The target was a UPF0033 domain-containing protein from Sphingomonadaceae.

Target sequence: MSGSPLLVDARGMRCPWPVLRVARAARQAGAGVTIHVVADDPAAPGELARLVAANGWSISPADTAIGRGSAITVPPRD

Starting minibinder sequence: SLARALVRALKRSMKTASPTARRILERTLAEFRRTGDATRVHKFLSDLVVNELPEREWPQLEAVFTVLIRLVKQQRAERRRQ

The predicted pose of the binder on its target:
Amino acid sequence: MSGSPLLVDARGMRCPWPVLRVARAARQAGAGVTIHVVADDPAAPGELARLVAANGWSISPADTAIGRGSAITVPPRD
Amino acid sequence: SLARALVRALKRSMKTASPTARRILERTLAEFRRTGDATRVHKFLSDLVVNELPEREWPQLEAVFTVLIRLVKQQRAERRRQ
Repeated sequence: MSGSPLLVDARGMRCPWPVLRVARAARQAGAGVTIHVVADDPAAPGELARLVAANGWSISPADTAIGRGSAITVPPRD
Repeated sequence: SLARALVRALKRSMKTASPTARRILERTLAEFRRTGDATRVHKFLSDLVVNELPEREWPQLEAVFTVLIRLVKQQRAERRRQ
């Protein structure tokens, strides 16, 4: 619970929906959250990269509870 | 053109949209007419959807996002050639 990544299961979704689900999860959870996302639309990696760049977040490959995906980190607010 | 297609997609989606989605679509059309910048409009629309529209209503915007993403790519390609 505390410190656990927030899982966004976006398998079977086409863009832009995986990206919007991640954006909403980040908004609701706030600064300091780690989000694990799994998506299978080939366009999703590029769209996620644009989201993280626009917001100053980070993204890296990750093993998630539902498979290989990405970890997005929303940095802490000062 | 993709710009005209976007305006048509926005107006068509408004006809069947929920009240919240319709307001979002109207504001998005106004932003596009003001700026002509698909990248700005994409962020504008995405922020409104995330902040104001229940997720179960998001599919109402699929046609708009489809055209908008194509226009973003077109405008980016045009800027690279200049």

All structures and binding effects described here are model predictions, and none is an experimental finding.

The first mutant combined E55Y and P59W. Calculations indicated that the pair strongly disfavored complex formation. In the starting design, which remained the incumbent, binder Glu55 formed a salt bridge with target Arg21, while Pro59 grazed target Trp17. Tyrosine cannot supply that negative charge, a plausible cost, although the mutant could not be placed reliably on the target.

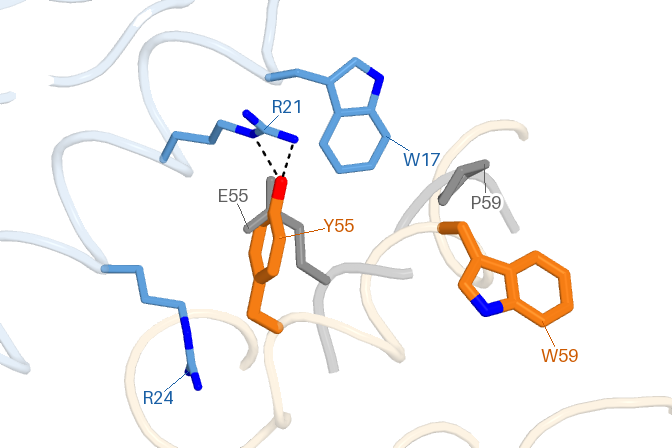
E55Y and P59W are shown near target Trp17, Arg21 and Arg24, with old side chains gray, new ones orange and target residues blue. The close-ups each come from a single predicted structure, whose polar contacts are dashed; the description keeps to bonds found in a majority of the models.

The E55D, P59I and L61Q mutations were predicted to reduce affinity sharply, and no dependable binding geometry emerged. Binder Pro59 and Leu61 had only brushed target Trp17. Aspartate preserved the charge of Glu55 but is one methylene shorter, so it may have struggled to reach target Arg21.

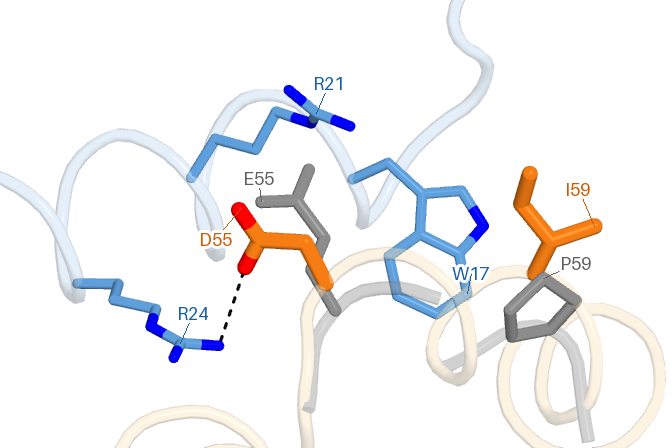
E55D and P59I are shown with target Trp17, Arg21 and Arg24.

Modeling suggested that, upon L53K and E62H, the binder lost much of its affinity. Its loop residue Leu53 had lightly touched target Arg24, and Glu62 had rested against target Trp17. The new contacts were uncertain, but adding a lysine and removing an acid probably suited this arginine-rich surface poorly.

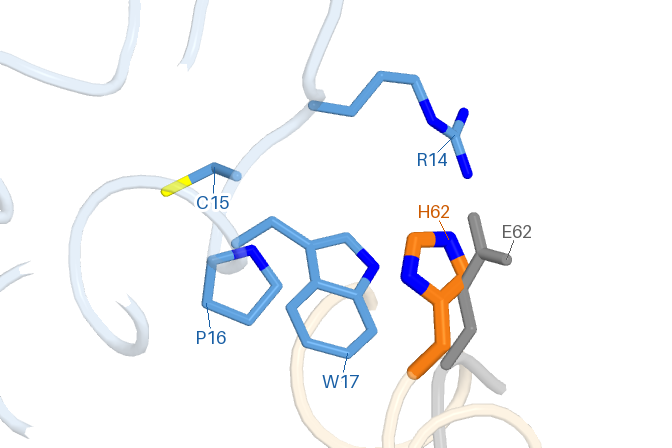
E62H is shown with target Arg14, Cys15, Pro16 and Trp17.

In the modeled complex, the P59K and E62S mutant bound more favorably than the incumbent, and replaced it. Binder Lys59 made no persistent contact, and Ser62 touched target Trp17 less than glutamate had. Elsewhere, binder Val49 gained a backbone hydrogen bond to target Arg24, so the benefit may have come indirectly from a small adjustment in fit.

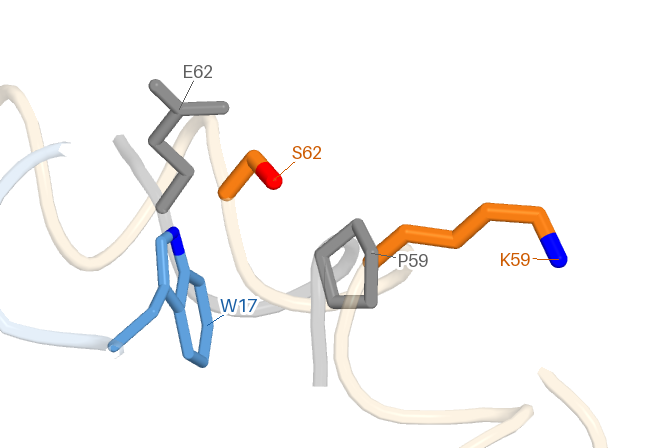
E62S and P59K are shown with target Trp17.

The computed effect of S46Q, E55K and F65D on binding, judged against the new incumbent, was a large reduction. Binder Ser46 had only grazed target Leu20, but Phe65 had packed against target Pro16, Trp17 and Leu20. With no reliable structure to inspect, chemistry suggested two liabilities: aspartate brought charge to a nonpolar patch, and Lys55 put a like charge where glutamate had paired with target Arg21.

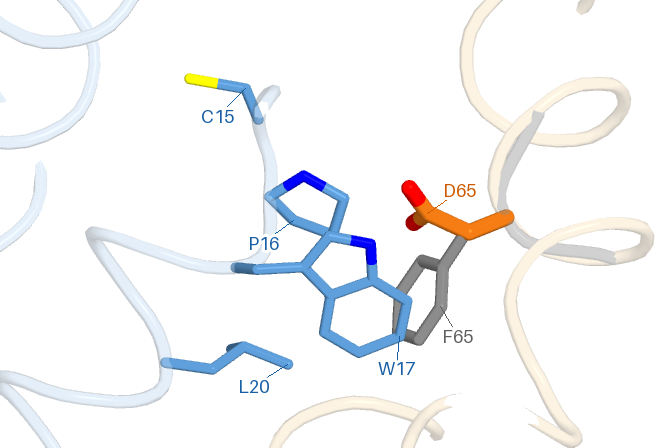
F65D is shown with target Cys15, Pro16, Trp17 and Leu20, with the mutant laid onto the earlier design's pose.

After V49Y, E55G and W58Y, the binder was expected to bind far more loosely, and its placement became uncertain. Its Trp58 had spanned target Trp17, Leu20, Arg21 and Arg24, a surface that the smaller tyrosine might cover less well. Glycine removed the acid that paired with target Arg21, and added bulk at binder position 49 may have disturbed the backbone hydrogen bond to target Arg24.

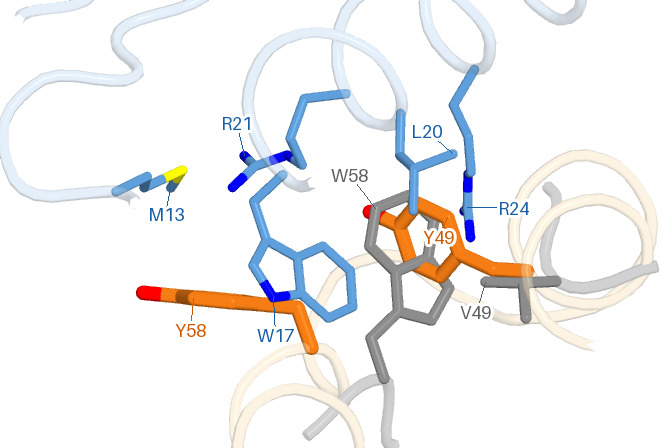
W58Y and V49Y are shown with target Trp17, Leu20, Arg21 and Arg24.

Calculations indicated that V50Q, N51D and W58M greatly disfavored complex formation, leaving no well-defined arrangement. Binder Val50 had nestled against target Leu20, Ala23 and Arg24, and Asn51 had hydrogen-bonded to target Arg27. Making position 50 polar while removing the broad ring of Trp58 probably weakened the nonpolar packing around target Leu20.

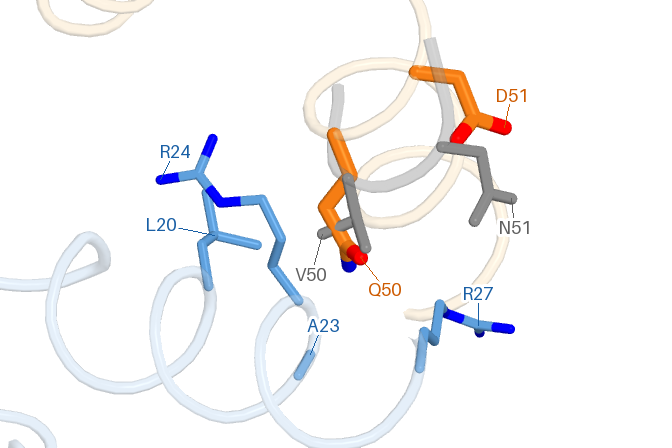
V50Q and N51D are shown with target Leu20, Ala23, Arg24 and Arg27.

The N51D, S62E and F65Y mutations were predicted to be roughly neutral for affinity and were not carried forward. Binder Asp51 exchanged a hydrogen bond with target Arg27 for a salt bridge, Tyr65 kept the packing partners of phenylalanine, and position 62 still only skimmed target Trp17. Binder Val49 and Val50 lost their backbone hydrogen bonds to target Arg24, perhaps offsetting the new charge pair. This result also made N51D an unlikely main cause of the preceding loss.

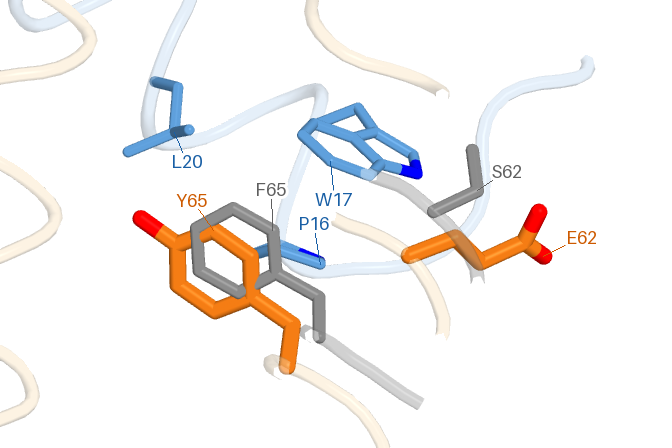
F65Y and S62E are shown with target Pro16, Trp17 and Leu20.

Modeling suggested that, upon H42L, K43R and I69M, the binder gained affinity, and all three were kept. Binder Ile69 had scarcely reached target Cys15 and Pro16, whereas the longer, flexible methionine packed against both and against target Glu47. Binder Leu42 and Arg43 made faint new contacts with target Glu47 and Ala54, respectively. Binder Arg76 also gained a salt bridge to target Glu47 and packing against target Arg50, although Val49 lost its backbone hydrogen bond. Methionine's reach was a plausible contributor, but its effect was not isolated.

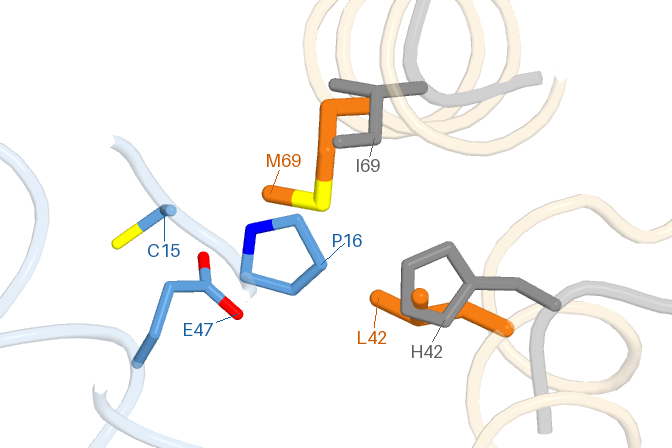
I69M and H42L are shown with target Cys15, Pro16 and Glu47.

Judged against this incumbent, the predicted effect of E55D, F65T and M69A was a steep reduction in binding. No trustworthy complex was obtained. Threonine and alanine presumably left empty much of the space that binder Phe65 and Met69 had filled around target Pro16, while the acid facing target Arg21 was again shortened.

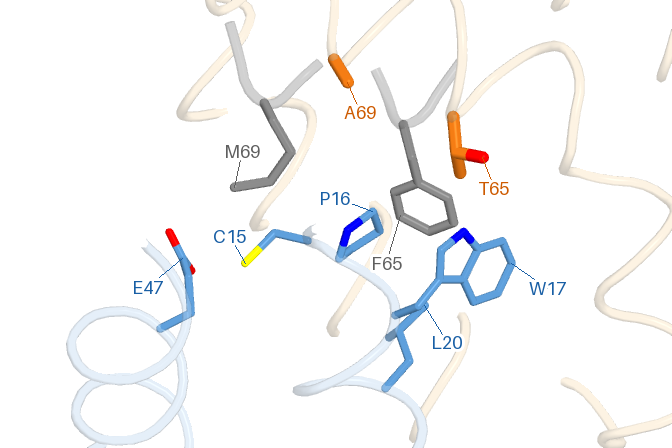
F65T and M69A are shown with target Cys15, Pro16, Trp17, Leu20 and Glu47.

In models of the complex, the L53K, F65W and M69F mutant bound far less favorably than the incumbent and had no clear position on the target. The bulkier rings may have crowded the area around target Pro16, where binder Phe65 and Met69 had fitted. Lysine also introduced positive charge where the backbone of binder Leu53 had hydrogen-bonded to target Arg24.

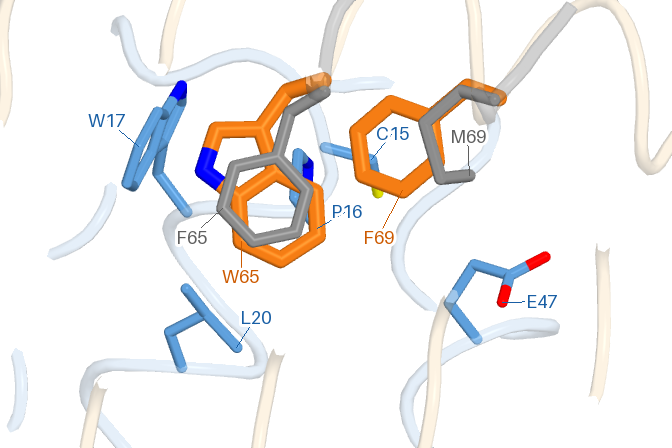
M69F and F65W are shown with target Cys15, Pro16, Trp17, Leu20 and Glu47, with the mutant laid onto the earlier design's pose.

After L53N and F65L, the binder was predicted to bind much more loosely, and its contacts could not be assigned. Leucine kept binder position 65 nonpolar, but lacked the flat ring that had lain against target Pro16, Trp17 and Leu20. Asparagine may also have altered the binder loop beside target Arg24, so either mutation could have been responsible.

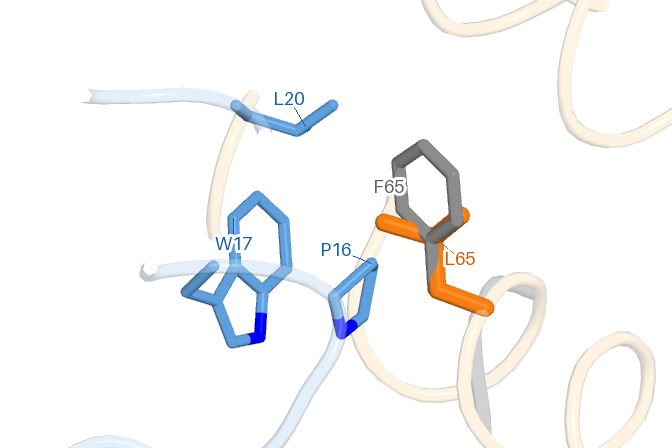
F65L is shown with target Pro16, Trp17 and Leu20, with the mutant superimposed on the earlier design's pose.

Calculations indicated that E26Q and T39S favored complex formation, and this mutant became the incumbent. The two positions, in the binder's second and third helices, made no lasting contact with the target before or after mutation. The contacts therefore did not explain the gain.

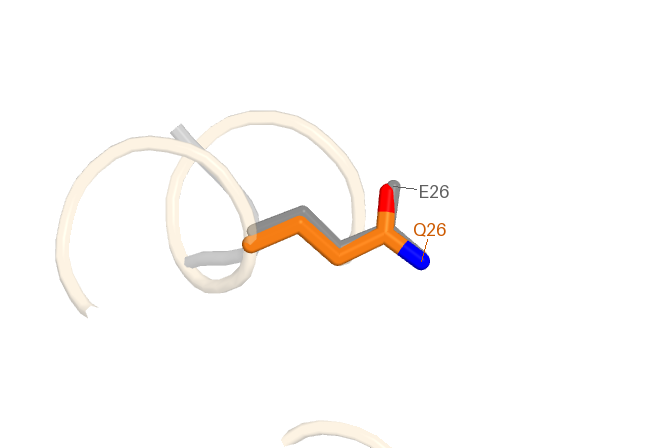
E26Q is shown with no target residue close enough to be drawn.

The L42V, R43T and L53F mutations greatly reduced predicted affinity. In the incumbent, binder Leu42 lay against target Pro16, Leu53 made a backbone hydrogen bond to target Arg24, and Arg43 had no regular partner. None of the replacements engaged the target steadily, and binder Arg76 lost its contacts with target Glu47 and Arg50. New packing between binder Leu61 and target Trp17 apparently could not compensate.

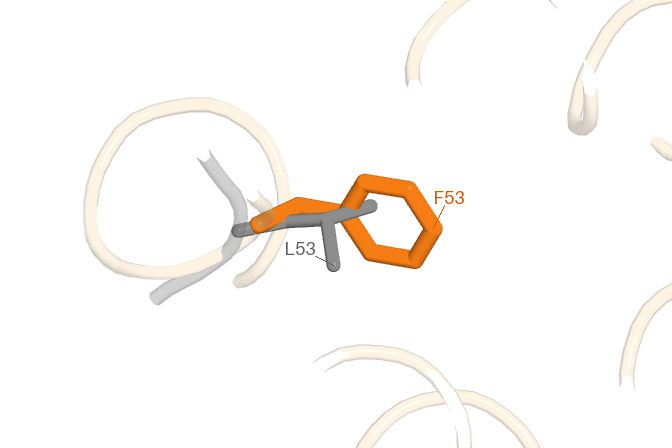
L53F is shown without target residues, as none lay near enough to draw.

Modeling suggested that, upon F44L, V72I and R76E, the binder gained affinity, and these mutations were retained. Binder Leu44, like the phenylalanine before it, made no steady contact, but Ile72 packed against target Arg50 where valine had not. Glu76 only brushed that arginine, giving up the packing and the salt bridge to target Glu47 that Arg76 had provided, but also removing a like-charge pairing.

The binder shifted as well. Its Leu42 now met target Arg50 and Leu51, and its Arg43 met target Ala54, while Phe65 left target Trp17 and Met69 left target Cys15 and Pro16. Broader packing and less repulsion around target Arg50 may together have outweighed the losses.

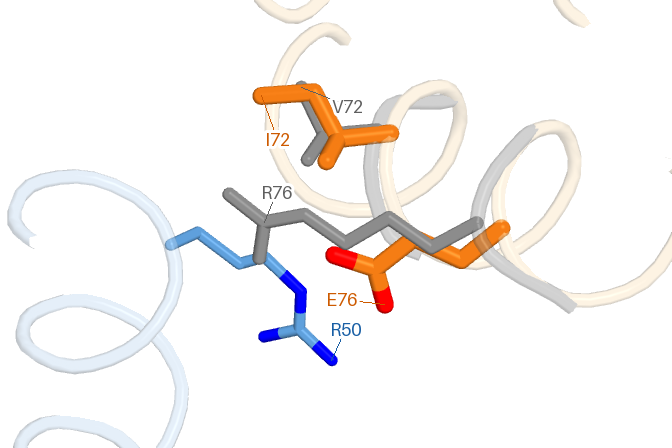
R76E and V72I are shown with target Arg50, with the old binder laid onto the new pose.

The computed effect of L42Y and M69I, relative to the new incumbent, was a large reduction in binding. The binder moved again, with Tyr42 lying against target Pro16 instead of Arg50 and Leu51. Binder Met69 had packed against target Val19, Glu47 and Arg50, whereas isoleucine merely grazed target Cys15 and Pro16. Binder Leu53 and Phe65 recovered earlier contacts, but Arg43 and Val49 lost their packing, suggesting that the pair undid the incumbent's fit.

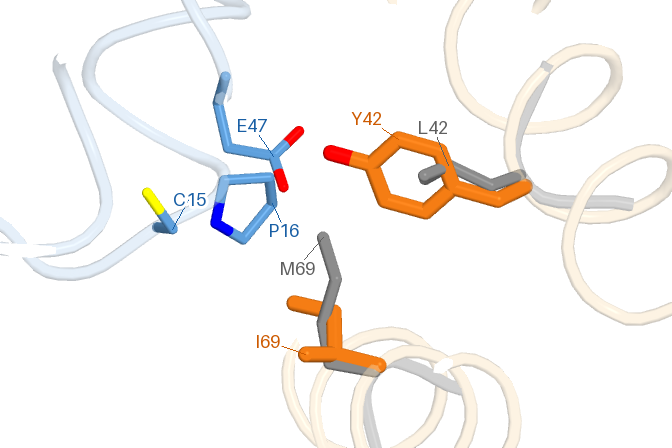
L42Y and M69I are shown with target Cys15, Pro16 and Glu47, with the old binder superimposed on the new pose.

After E55N, F65Y and M69Q, the binder was expected to bind far more weakly, with no reliable orientation. In the incumbent, Glu55 formed salt bridges with both Arg21 and Arg24 of the target and a hydrogen bond with its Trp17. Since Tyr65 had been tolerated earlier, albeit before the shift, the likelier causes were the loss of that acid and the polar replacement of binder Met69.

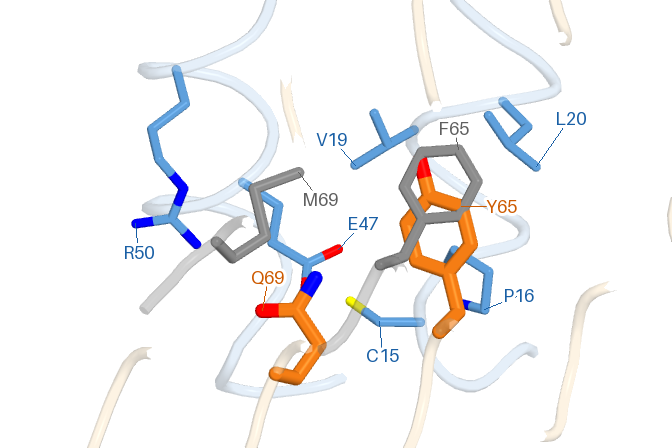
F65Y and M69Q are shown with target Cys15, Pro16, Val19, Leu20, Glu47 and Arg50.

In the modeled complex, the E55W and W58L mutant bound much less favorably than the incumbent. Binder Trp55 lay against target Arg21 and Arg24 but could not form salt bridges with them. Leu58 still touched target Trp17 and Leu20 but no longer reached the arginines, and binder Val50 traded target Leu20 for Arg27. A large ring at position 55 thus seemed a poor substitute for an acid there and a ring at 58.

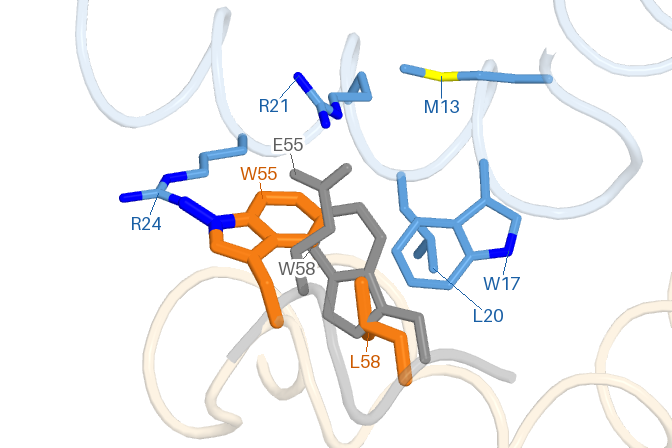
E55W and W58L are shown with target Trp17, Leu20, Arg21 and Arg24.

Calculations indicated that D47W, W58Q and M69W strongly disfavored complex formation. Binder Trp47 kept aspartate's packing against target Arg27 but lost its salt bridge, and Gln58 failed to reach target Arg21 and Arg24. The binder also lost contacts with target Trp17 and Leu51. These losses apparently outweighed the gains, which included a hydrogen bond from binder Trp69 to target Glu47 and a salt bridge from binder Glu76 to target Arg50.

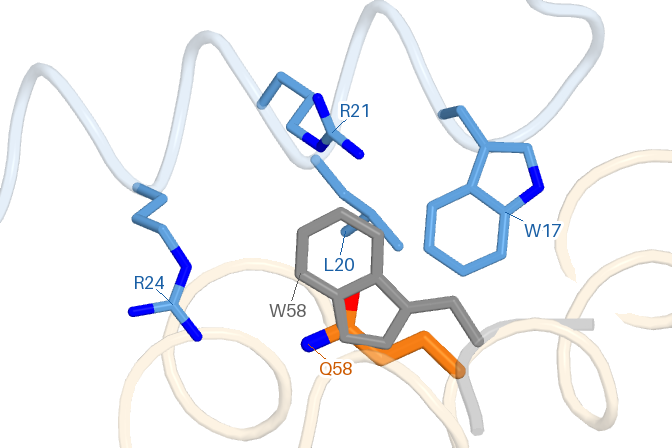
W58Q is shown with target Trp17, Leu20, Arg21 and Arg24.

The best design was therefore the incumbent carrying E26Q, T39S, H42L, K43R, F44L, P59K, E62S, I69M, V72I and R76E. It was predicted to bind far better than the starting design, through a confidently modeled interface.

Final sequence: SLARALVRALKRSMKTASPTARRILQRTLAEFRRTGDASRVLRLLSDLVVNELPEREWKQLSAVFTVLMRLIKQQEAERRRQ

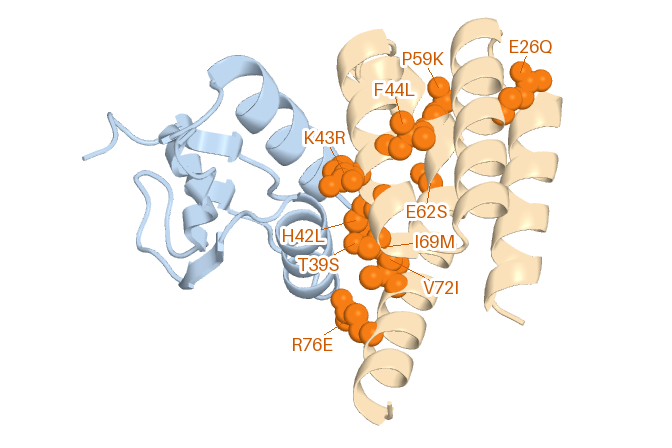
The final complex is shown with the target pale blue, the binder pale orange and the side chains that differ from the start as orange spheres.

Overall, the predictions favored a binder whose third and fourth helices surrounded target Leu20 with nonpolar side chains: compact valines at 49 and 50, a broad tryptophan at 58 and phenylalanine at 65, where tyrosine was tolerated once. They favored acidic or hydrogen-bonding partners for the neighboring arginines, with binder Glu55 reaching target Arg21 and Arg24, and binder Asp47 and Asn51 meeting target Arg27. Along the target helix running from Glu47 to Asn55, the preferred binder offered nonpolar Leu42, Met69 and Ile72, the long side chain of Arg43, and an acid in place of arginine at 76.

Because mutations always came in groups, these preferences remained inferences. Still, every mutant that replaced binder Leu53, Glu55, Trp58 or Met69 was predicted to bind far more weakly. The predictions argued against shortening or removing the acid at 55, shrinking the ring at 58, making 65 nonaromatic or much larger, disturbing the loop at 53, and trading salt bridges to target Arg21, Arg24 or Arg27 for bulk.